# Mutating a nanobody against actinorhodin polyketide synthase

The target was actinorhodin polyketide synthase from Actinomycetes, or possibly one domain of it.

Target sequence: MSEQQFTRSDLTRILLEGAGAEEGVDLNGDILDADFEELGYESLALLETGGRIEREYGISLDDTALTDVHTPRQLIELVNGQLLAAA

Starting nanobody (the binder), numbered sequentially along the chain: QVQLVESGGGLVQPGGSLRLSCAASGITLDFKAMGWYRQAPGKQRELVARSVPFVPSYYADSVKGRFTISRDNDKSTVYLQMNSLKPEDTAVYYCNIIQFDIEGSGLDQSWGQGTQVTVSS

Structure prediction before any mutation:
Amino acid sequence: MSEQQFTRSDLTRILLEGAGAEEGVDLNGDILDADFEELGYESLALLETGGRIEREYGISLDDTALTDVHTPRQLIELVNGQLLAAA
Amino acid sequence: QVQLVESGGGLVQPGGSLRLSCAASGITLDFKAMGWYRQAPGKQRELVARSVPFVPSYYADSVKGRFTISRDNDKSTVYLQMNSLKPEDTAVYYCNIIQFDIEGSGLDQSWGQGTQVTVSS
């Protein structure tokens, strides 16, 4: 069975559909290791993004896991871990 | 860059215990899926245990209740505690880390060299 994967493009799309992008932030730039707060995404926006991911991919993202996430890379890795475990 | 070094293997009698360690360098373990695989002579490599952050650990049916995977992110180390060992557990045990391709579909796996576990009278 092919594994479904979550990519940077998926995250970028979901961020734009939900909270949008802050002025001056290029989500296609070098952002993977930048702190979400530096990119303009506060805790509430991150929880909303998590909820969108859960619905689209049919996975569970624990609130405690999301509070440990600080960067896009970490979120992408967390989501892919959940997808791997569900397969 | 990423290096995984397994240790703790050896010869043990049936019913005995061993603790395998996998020391990682060149990578942080946070949010990474990590696992133990084994390969006996003439057989395919099989997943024995896997740790995924925020998910209950996975165990193959043949080792459930006897093996426990754990990790210490501060020491960059993953462990496999093996109790009630049987001759059928004889194999080379490999640690791995799964890294997902952030830009595309696919995954990359890093493997150690393996450590031999032999369970014999």

All structures and binding effects described here were computed, and none was measured.

## Design 1: positions 31 and 104

The binder received asparagine in place of Phe31 in CDR1 and arginine in place of Gly104 in CDR3, for a large predicted loss. In the parent, the best design so far, Phe31 lay against the target's Asp68, Val69, Gln74, Glu77 and Leu78, while Gly104 only grazed the target's Gln5 and Thr7. The variant could not be placed reliably, so its contacts were unknown. Losing the broad nonpolar ring was a plausible cause, though the arginine may have contributed.

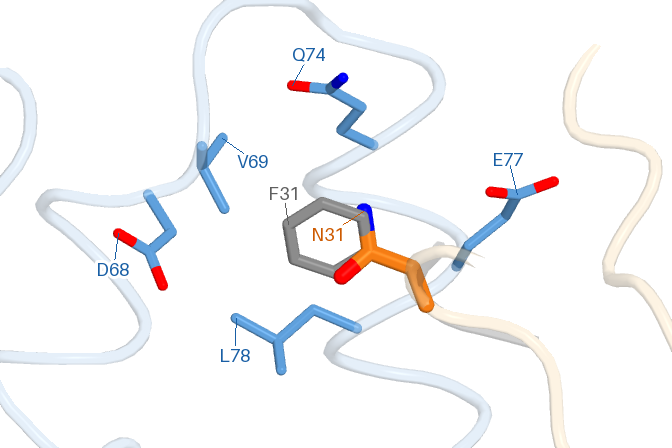
Asparagine in place of Phe31, overlaid on the parent's pose near target Asp68, Val69, Gln74, Glu77 and Leu78, with the old side chain gray, the new one orange and target residues blue. Only one of the repeated predictions is pictured each time, with dashes for its possible hydrogen bonds; the discussion ignores those that don't recur across predictions.

## Design 2: positions 54 and 103

Glutamate in place of Phe54 in CDR2, with tyrosine in place of Glu103 in CDR3, was predicted to diminish binding. Phe54 had covered the target's Thr64, Ala65, Asp68 and Leu78. Glutamate kept only Ala65 and brought a negative charge close to the target's Asp62. Tyr103 reached the target's Leu32 but gave up a salt bridge to its Arg8. Either mutation could have been costly, and neither was kept.

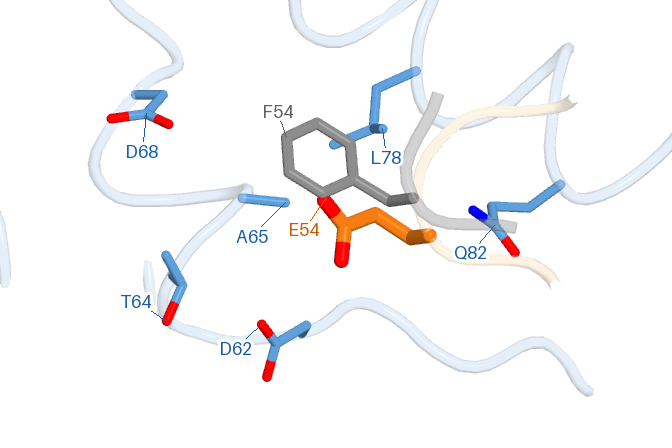
Glutamate in place of Phe54, with target Asp62, Thr64, Ala65, Asp68 and Leu78.

## Design 3: positions 31 and 50

Tryptophan in place of Phe31 and serine in place of Arg50 in CDR2 were together expected to hurt. The larger ring retained only the target's Val69 and Gln74, and the short serine hardly reached the target's Leu84, where Arg50 had rested. The binder's Leu47 and Val55 picked up contacts, but its Lys32 lost a salt bridge to the target's Glu77, and its Phe54 left the target's Leu78. The interface seemed to have shifted, perhaps because tryptophan fitted poorly.

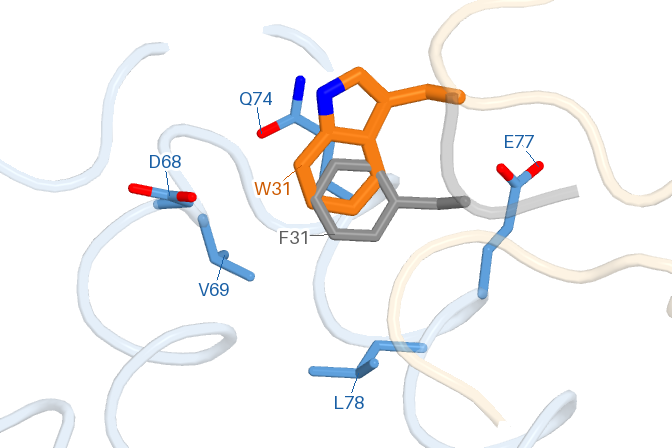
Tryptophan in place of Phe31, with target Asp68, Val69, Gln74, Glu77 and Leu78.

## Design 4: positions 31 and 101

A large predicted loss followed from aspartate in place of Phe31 and tyrosine in place of Asp101 in CDR3. No dependable binding pose emerged. Asp101 had only brushed the target's Gln5, so suspicion fell mainly on position 31, where a negative charge would have faced the target's acidic Asp68 and Glu77.

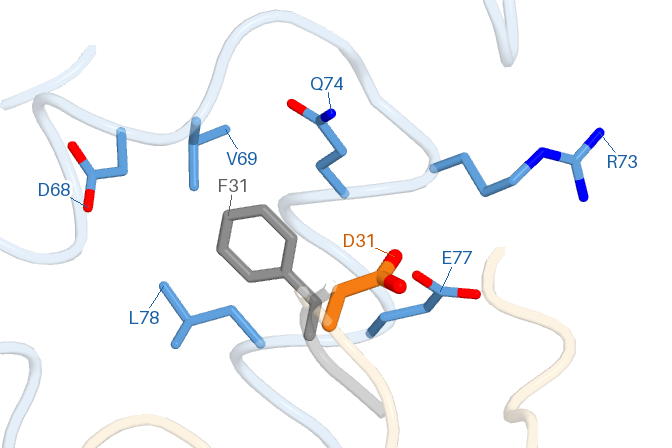
Aspartate in place of Phe31, overlaid on the parent's pose near target Asp68, Val69, Gln74, Glu77 and Leu78.

## Design 5: position 31

Isoleucine in place of Phe31, on its own, was expected to hurt. It still met the target's Gln74, Glu77 and Leu78 but no longer reached Asp68 or Val69. The binder's Val52 gained the target's Ala85, while in CDR3, Phe100 left the target's Leu84 and Gly106 lost its backbone hydrogen bond to the target's Gln5. Hydrophobicity alone was apparently insufficient, as a branched side chain could not span the same surface as a flat ring.

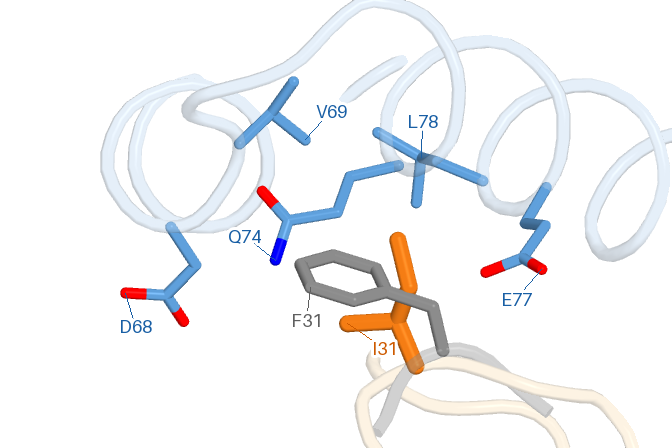
Isoleucine in place of Phe31, with target Asp68, Val69, Gln74, Glu77 and Leu78.

## Design 6: position 107

Proline in place of Leu107 in CDR3 left predicted binding about the same, and the parent was retained. Leucine had skimmed the target's Glu3 and Gln5, and proline skimmed only Gln5. The salt bridge from the binder's Glu103 to the target's Arg8 disappeared, suggesting that this pairing was not essential.

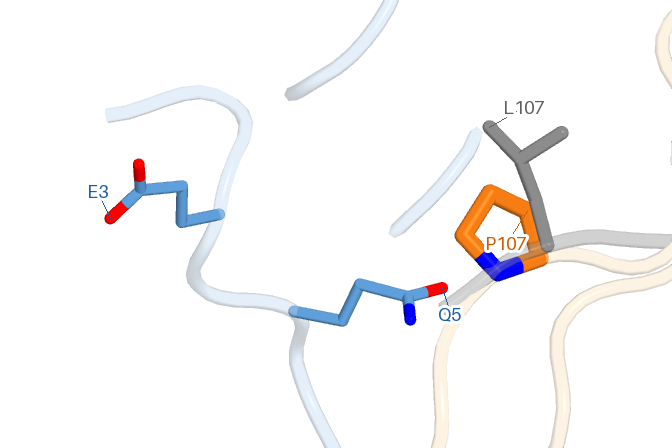
Proline in place of Leu107, with target Glu3 and Gln5.

## Design 7: position 28

Aspartate in place of Thr28 in CDR1 was expected neither to help nor to hurt, and was not adopted. Neither side chain touched the target consistently. The binder's Phe100 gained contact with the target's Gly81, to no evident benefit.

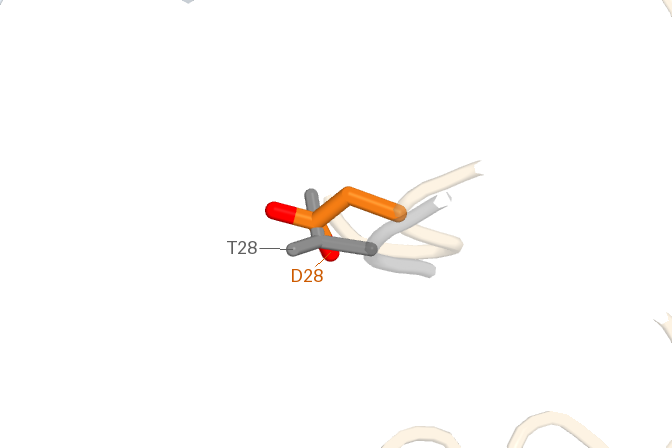
Aspartate in place of Thr28, with no target residue near enough to show.

## Design 8: positions 31 and 50

Asparagine in place of Phe31, now paired with leucine in place of Arg50, was predicted to diminish binding sharply. As in design 1, the complex could not be modelled with confidence. The shared asparagine pointed toward position 31 as the cause, although disturbing Arg50's contact with the target's Leu84 may also have mattered.

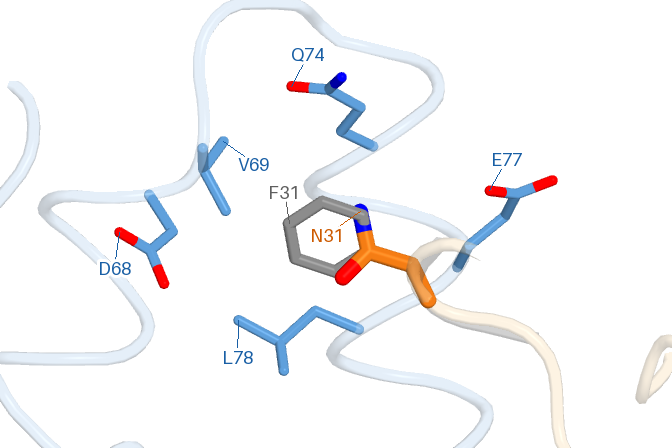
Asparagine in place of Phe31, overlaid on the parent's pose beside target Asp68, Val69, Gln74, Glu77 and Leu78.

## Design 9: positions 54 and 102

Tyrosine in place of Phe54 and valine in place of Ile102 in CDR3 gave a predicted gain, and this design became the parent. Tyr54 preserved the ring's contacts with the target's Thr64, Ala65, Asp68 and Leu78 and added a hydrogen bond to Asp68. Val102 lost the target's Arg73 but stayed against Leu32 and Ile76 and kept the backbone-to-backbone hydrogen bond with Arg8. A hydroxyl able to pair with an acidic neighbour offered an attractive explanation, but the mutations were never tested separately.

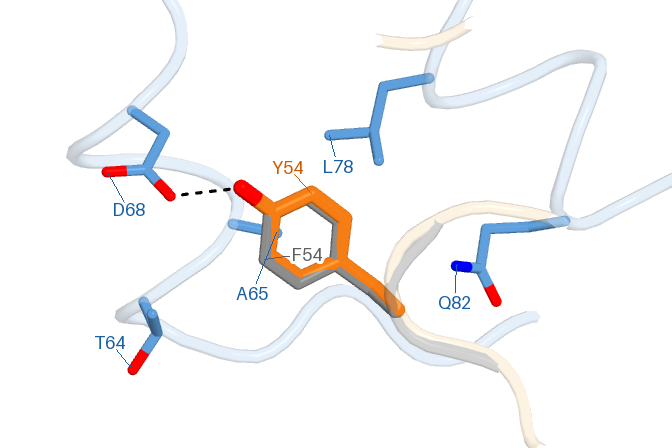
Tyrosine in place of Phe54, with target Thr64, Ala65, Asp68, Leu78 and Gln82.

## Design 10: position 104

With leucine in place of Gly104, predicted binding was essentially unchanged, so glycine stayed. Both residues made only glancing contact with the target's Gln5 and Thr7. There seemed to be room for bulk beside this target loop, but little for it to grip.

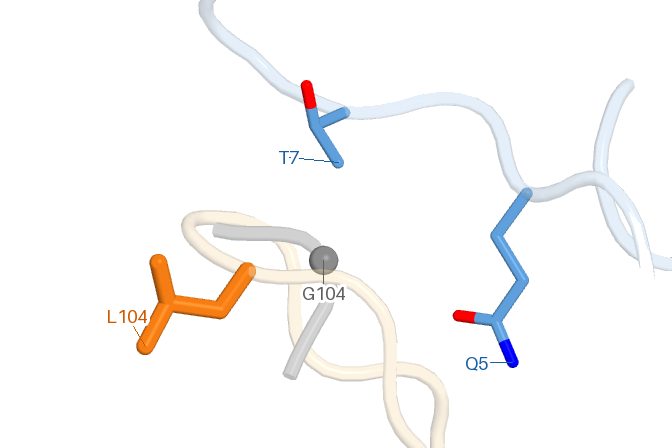
Leucine in place of Gly104, with target Gln5 and Thr7.

## Design 11: positions 105 and 108

Glycine in place of Ser105 and threonine in place of Asp108, both in CDR3, were predicted to boost binding and were carried forward. Gly105 lightly touched the target's Thr7 as well as the Gln5 that serine had grazed. Position 108 had no persistent contact before or after. The contacts did not explain the result, though a more flexible loop or less negative charge near this acidic target might have played a part.

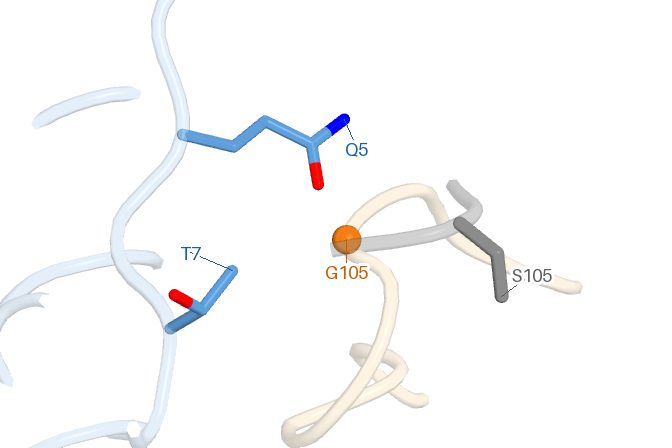
Glycine in place of Ser105, with target Gln5 and Thr7.

## Design 12: position 31

Arginine in place of Phe31 brought a predicted loss. It lay along the target's Gln74 and Glu77 and formed a salt bridge with Glu77, but gave up Asp68, Val69 and Leu78. The binder's Lys32 also stopped nestling against Glu77, while its Val52 gained the target's Ala85. A complementary charge apparently could not replace the ring's nonpolar coverage.

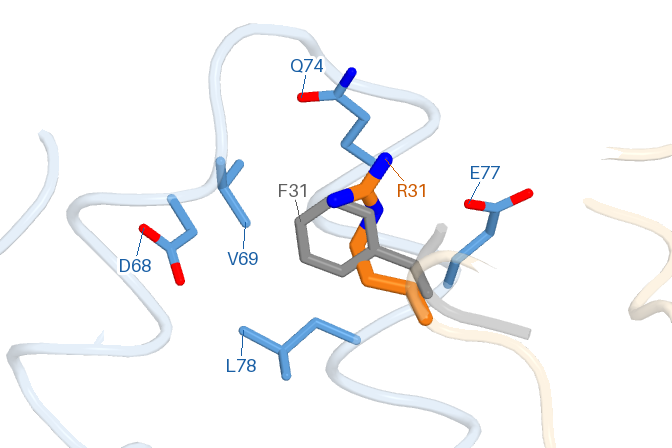
Arginine in place of Phe31, with target Asp68, Val69, Gln74, Glu77 and Leu78.

## Design 13: positions 55 and 100

Asparagine in place of Val55 in CDR2 and tyrosine in place of Phe100 made no appreciable predicted difference, and the parent stood. Asn55 remained against the target's Ala85 and added a hydrogen bond to its Gln82. Tyr100 stayed on the target's Asn80 and hydrogen-bonded to its backbone, but lost Gly81 and Leu84. The new polar bonds may simply have offset the lost packing.

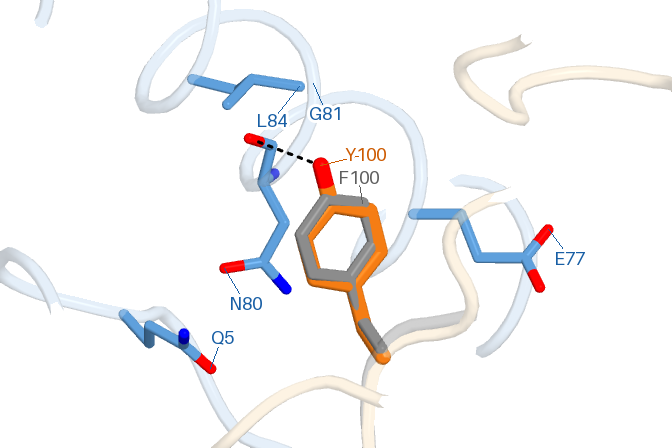
Tyrosine in place of Phe100, with target Gln5, Glu77, Asn80, Gly81 and Leu84.

## Design 14: positions 54 and 105

Arginine in place of Tyr54, with serine in place of Gly105, was expected to hurt badly. Arg54 formed salt bridges with the target's Asp62 and Asp68 and kept Ala65, but lost Thr64 and Leu78. Ser105 no longer brushed the target's Thr7, and the binder's Phe100 left the target's Gly81. Taken with design 2, this suggested that neither charge could stand in for a ring at position 54, although undoing part of design 11 may have added to the cost.

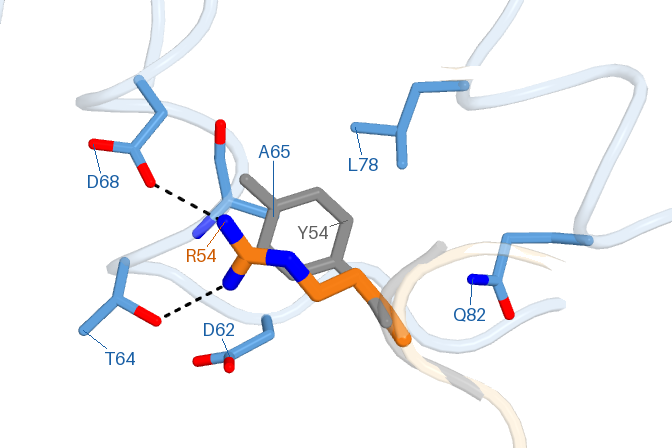
Arginine in place of Tyr54, with target Asp62, Thr64, Ala65, Asp68 and Leu78.

## Design 15: position 33

Proline in place of Ala33 in CDR1 was expected to help, and it entered the parent. Alanine had scarcely reached the target's Leu84, whereas proline sat against it, and the binder's Phe100 lost that contact. The binder's Phe31 gained packing and a backbone hydrogen bond with the target's Glu77, although the binder's Asp30 also came near that like charge. Proline probably supplied nonpolar surface while holding CDR1 in a favorable shape.

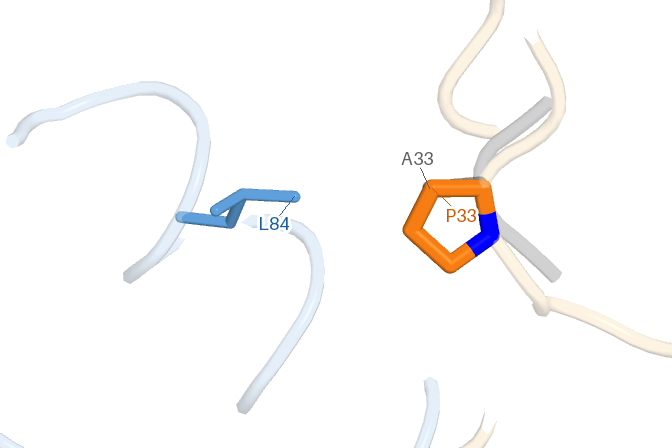
Proline in place of Ala33, with target Leu84.

## Design 16: positions 31 and 98

Isoleucine in place of Phe31, this time with valine in place of Ile98 in CDR3, was predicted to diminish binding. Ile31 again missed the target's Asp68 and Val69, and it lacked the backbone hydrogen bond to Glu77. The binder's Lys32 and Phe100 lost their packing against Glu77, though Phe100 regained the target's Leu84. Position 98 only grazed Leu84 either way, so design 5 made the missing ring the likelier cause.

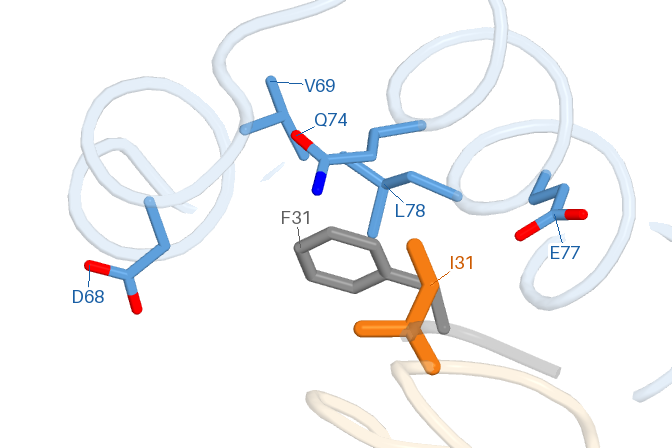
Isoleucine in place of Phe31, with target Asp68, Val69, Gln74, Glu77 and Leu78.

## Design 17: position 29

Proline in place of Leu29 in CDR1 was predicted to be roughly neutral and was not kept. Both residues had only marginal contact with the target's Glu77. Unlike the proline at position 33, this one added no packing.

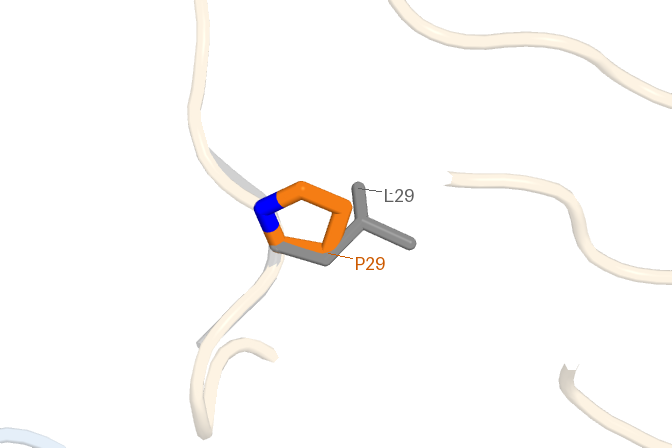
Proline in place of Leu29, with no target residue near enough to show.

## What the target wants from a binder

Design 15 was the best overall, with a confidently modelled interface and a large predicted gain over the start. It carried the mutations Pro33, Tyr54, Val102, Gly105 and Thr108.

Final sequence: QVQLVESGGGLVQPGGSLRLSCAASGITLDFKPMGWYRQAPGKQRELVARSVPYVPSYYADSVKGRFTISRDNDKSTVYLQMNSLKPEDTAVYYCNIIQFDVEGGGLTQSWGQGTQVTVSS

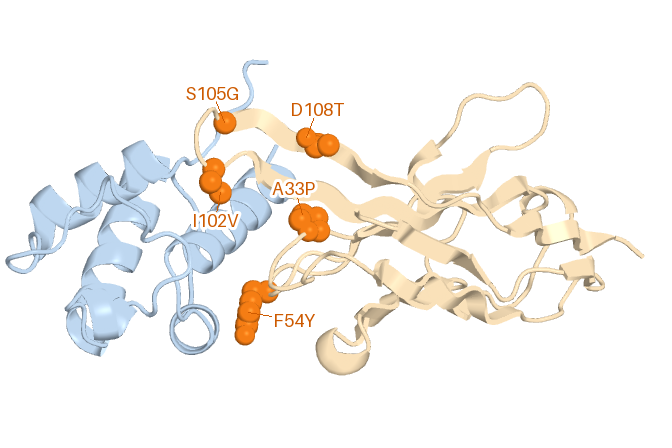
The whole final complex, with the target pale blue, the binder pale orange and the side chains that differ from the start as orange spheres.

The predictions favored aromatic rings at binder positions 31 and 54, both touching the target's Asp68 and Leu78. Phenylalanine outperformed every alternative tried at 31. Tyrosine suited 54, where it could also hydrogen-bond to Asp68.

Along the target helix from Arg73 to Ala85, the favored binder placed Lys32 in a salt bridge with Glu77, Pro33 and Arg50 against Leu84, small nonpolar Val52 and Val55 against Gly81 and Ala85, and aromatic Phe100 over Glu77, Asn80 and Gly81. Its Val102 provided a compact hydrophobic contact with the target's Leu32 and Ile76, while backbone hydrogen bonds tied CDR3 to the target's Gln5 and Arg8. Of these side chains, only Pro33 was supported by an isolated mutation. Gly105 and Thr108 were favored as a pair, and binder positions 28, 29, 104 and 107 tolerated the changes tried.

Above all, the predictions argued against trading the ring at 31 for a small polar, branched or bulkier side chain, or either ring for a charged one. Even on this acidic target, designs that gained salt bridges at the expense of aromatic packing were predicted to bind less well.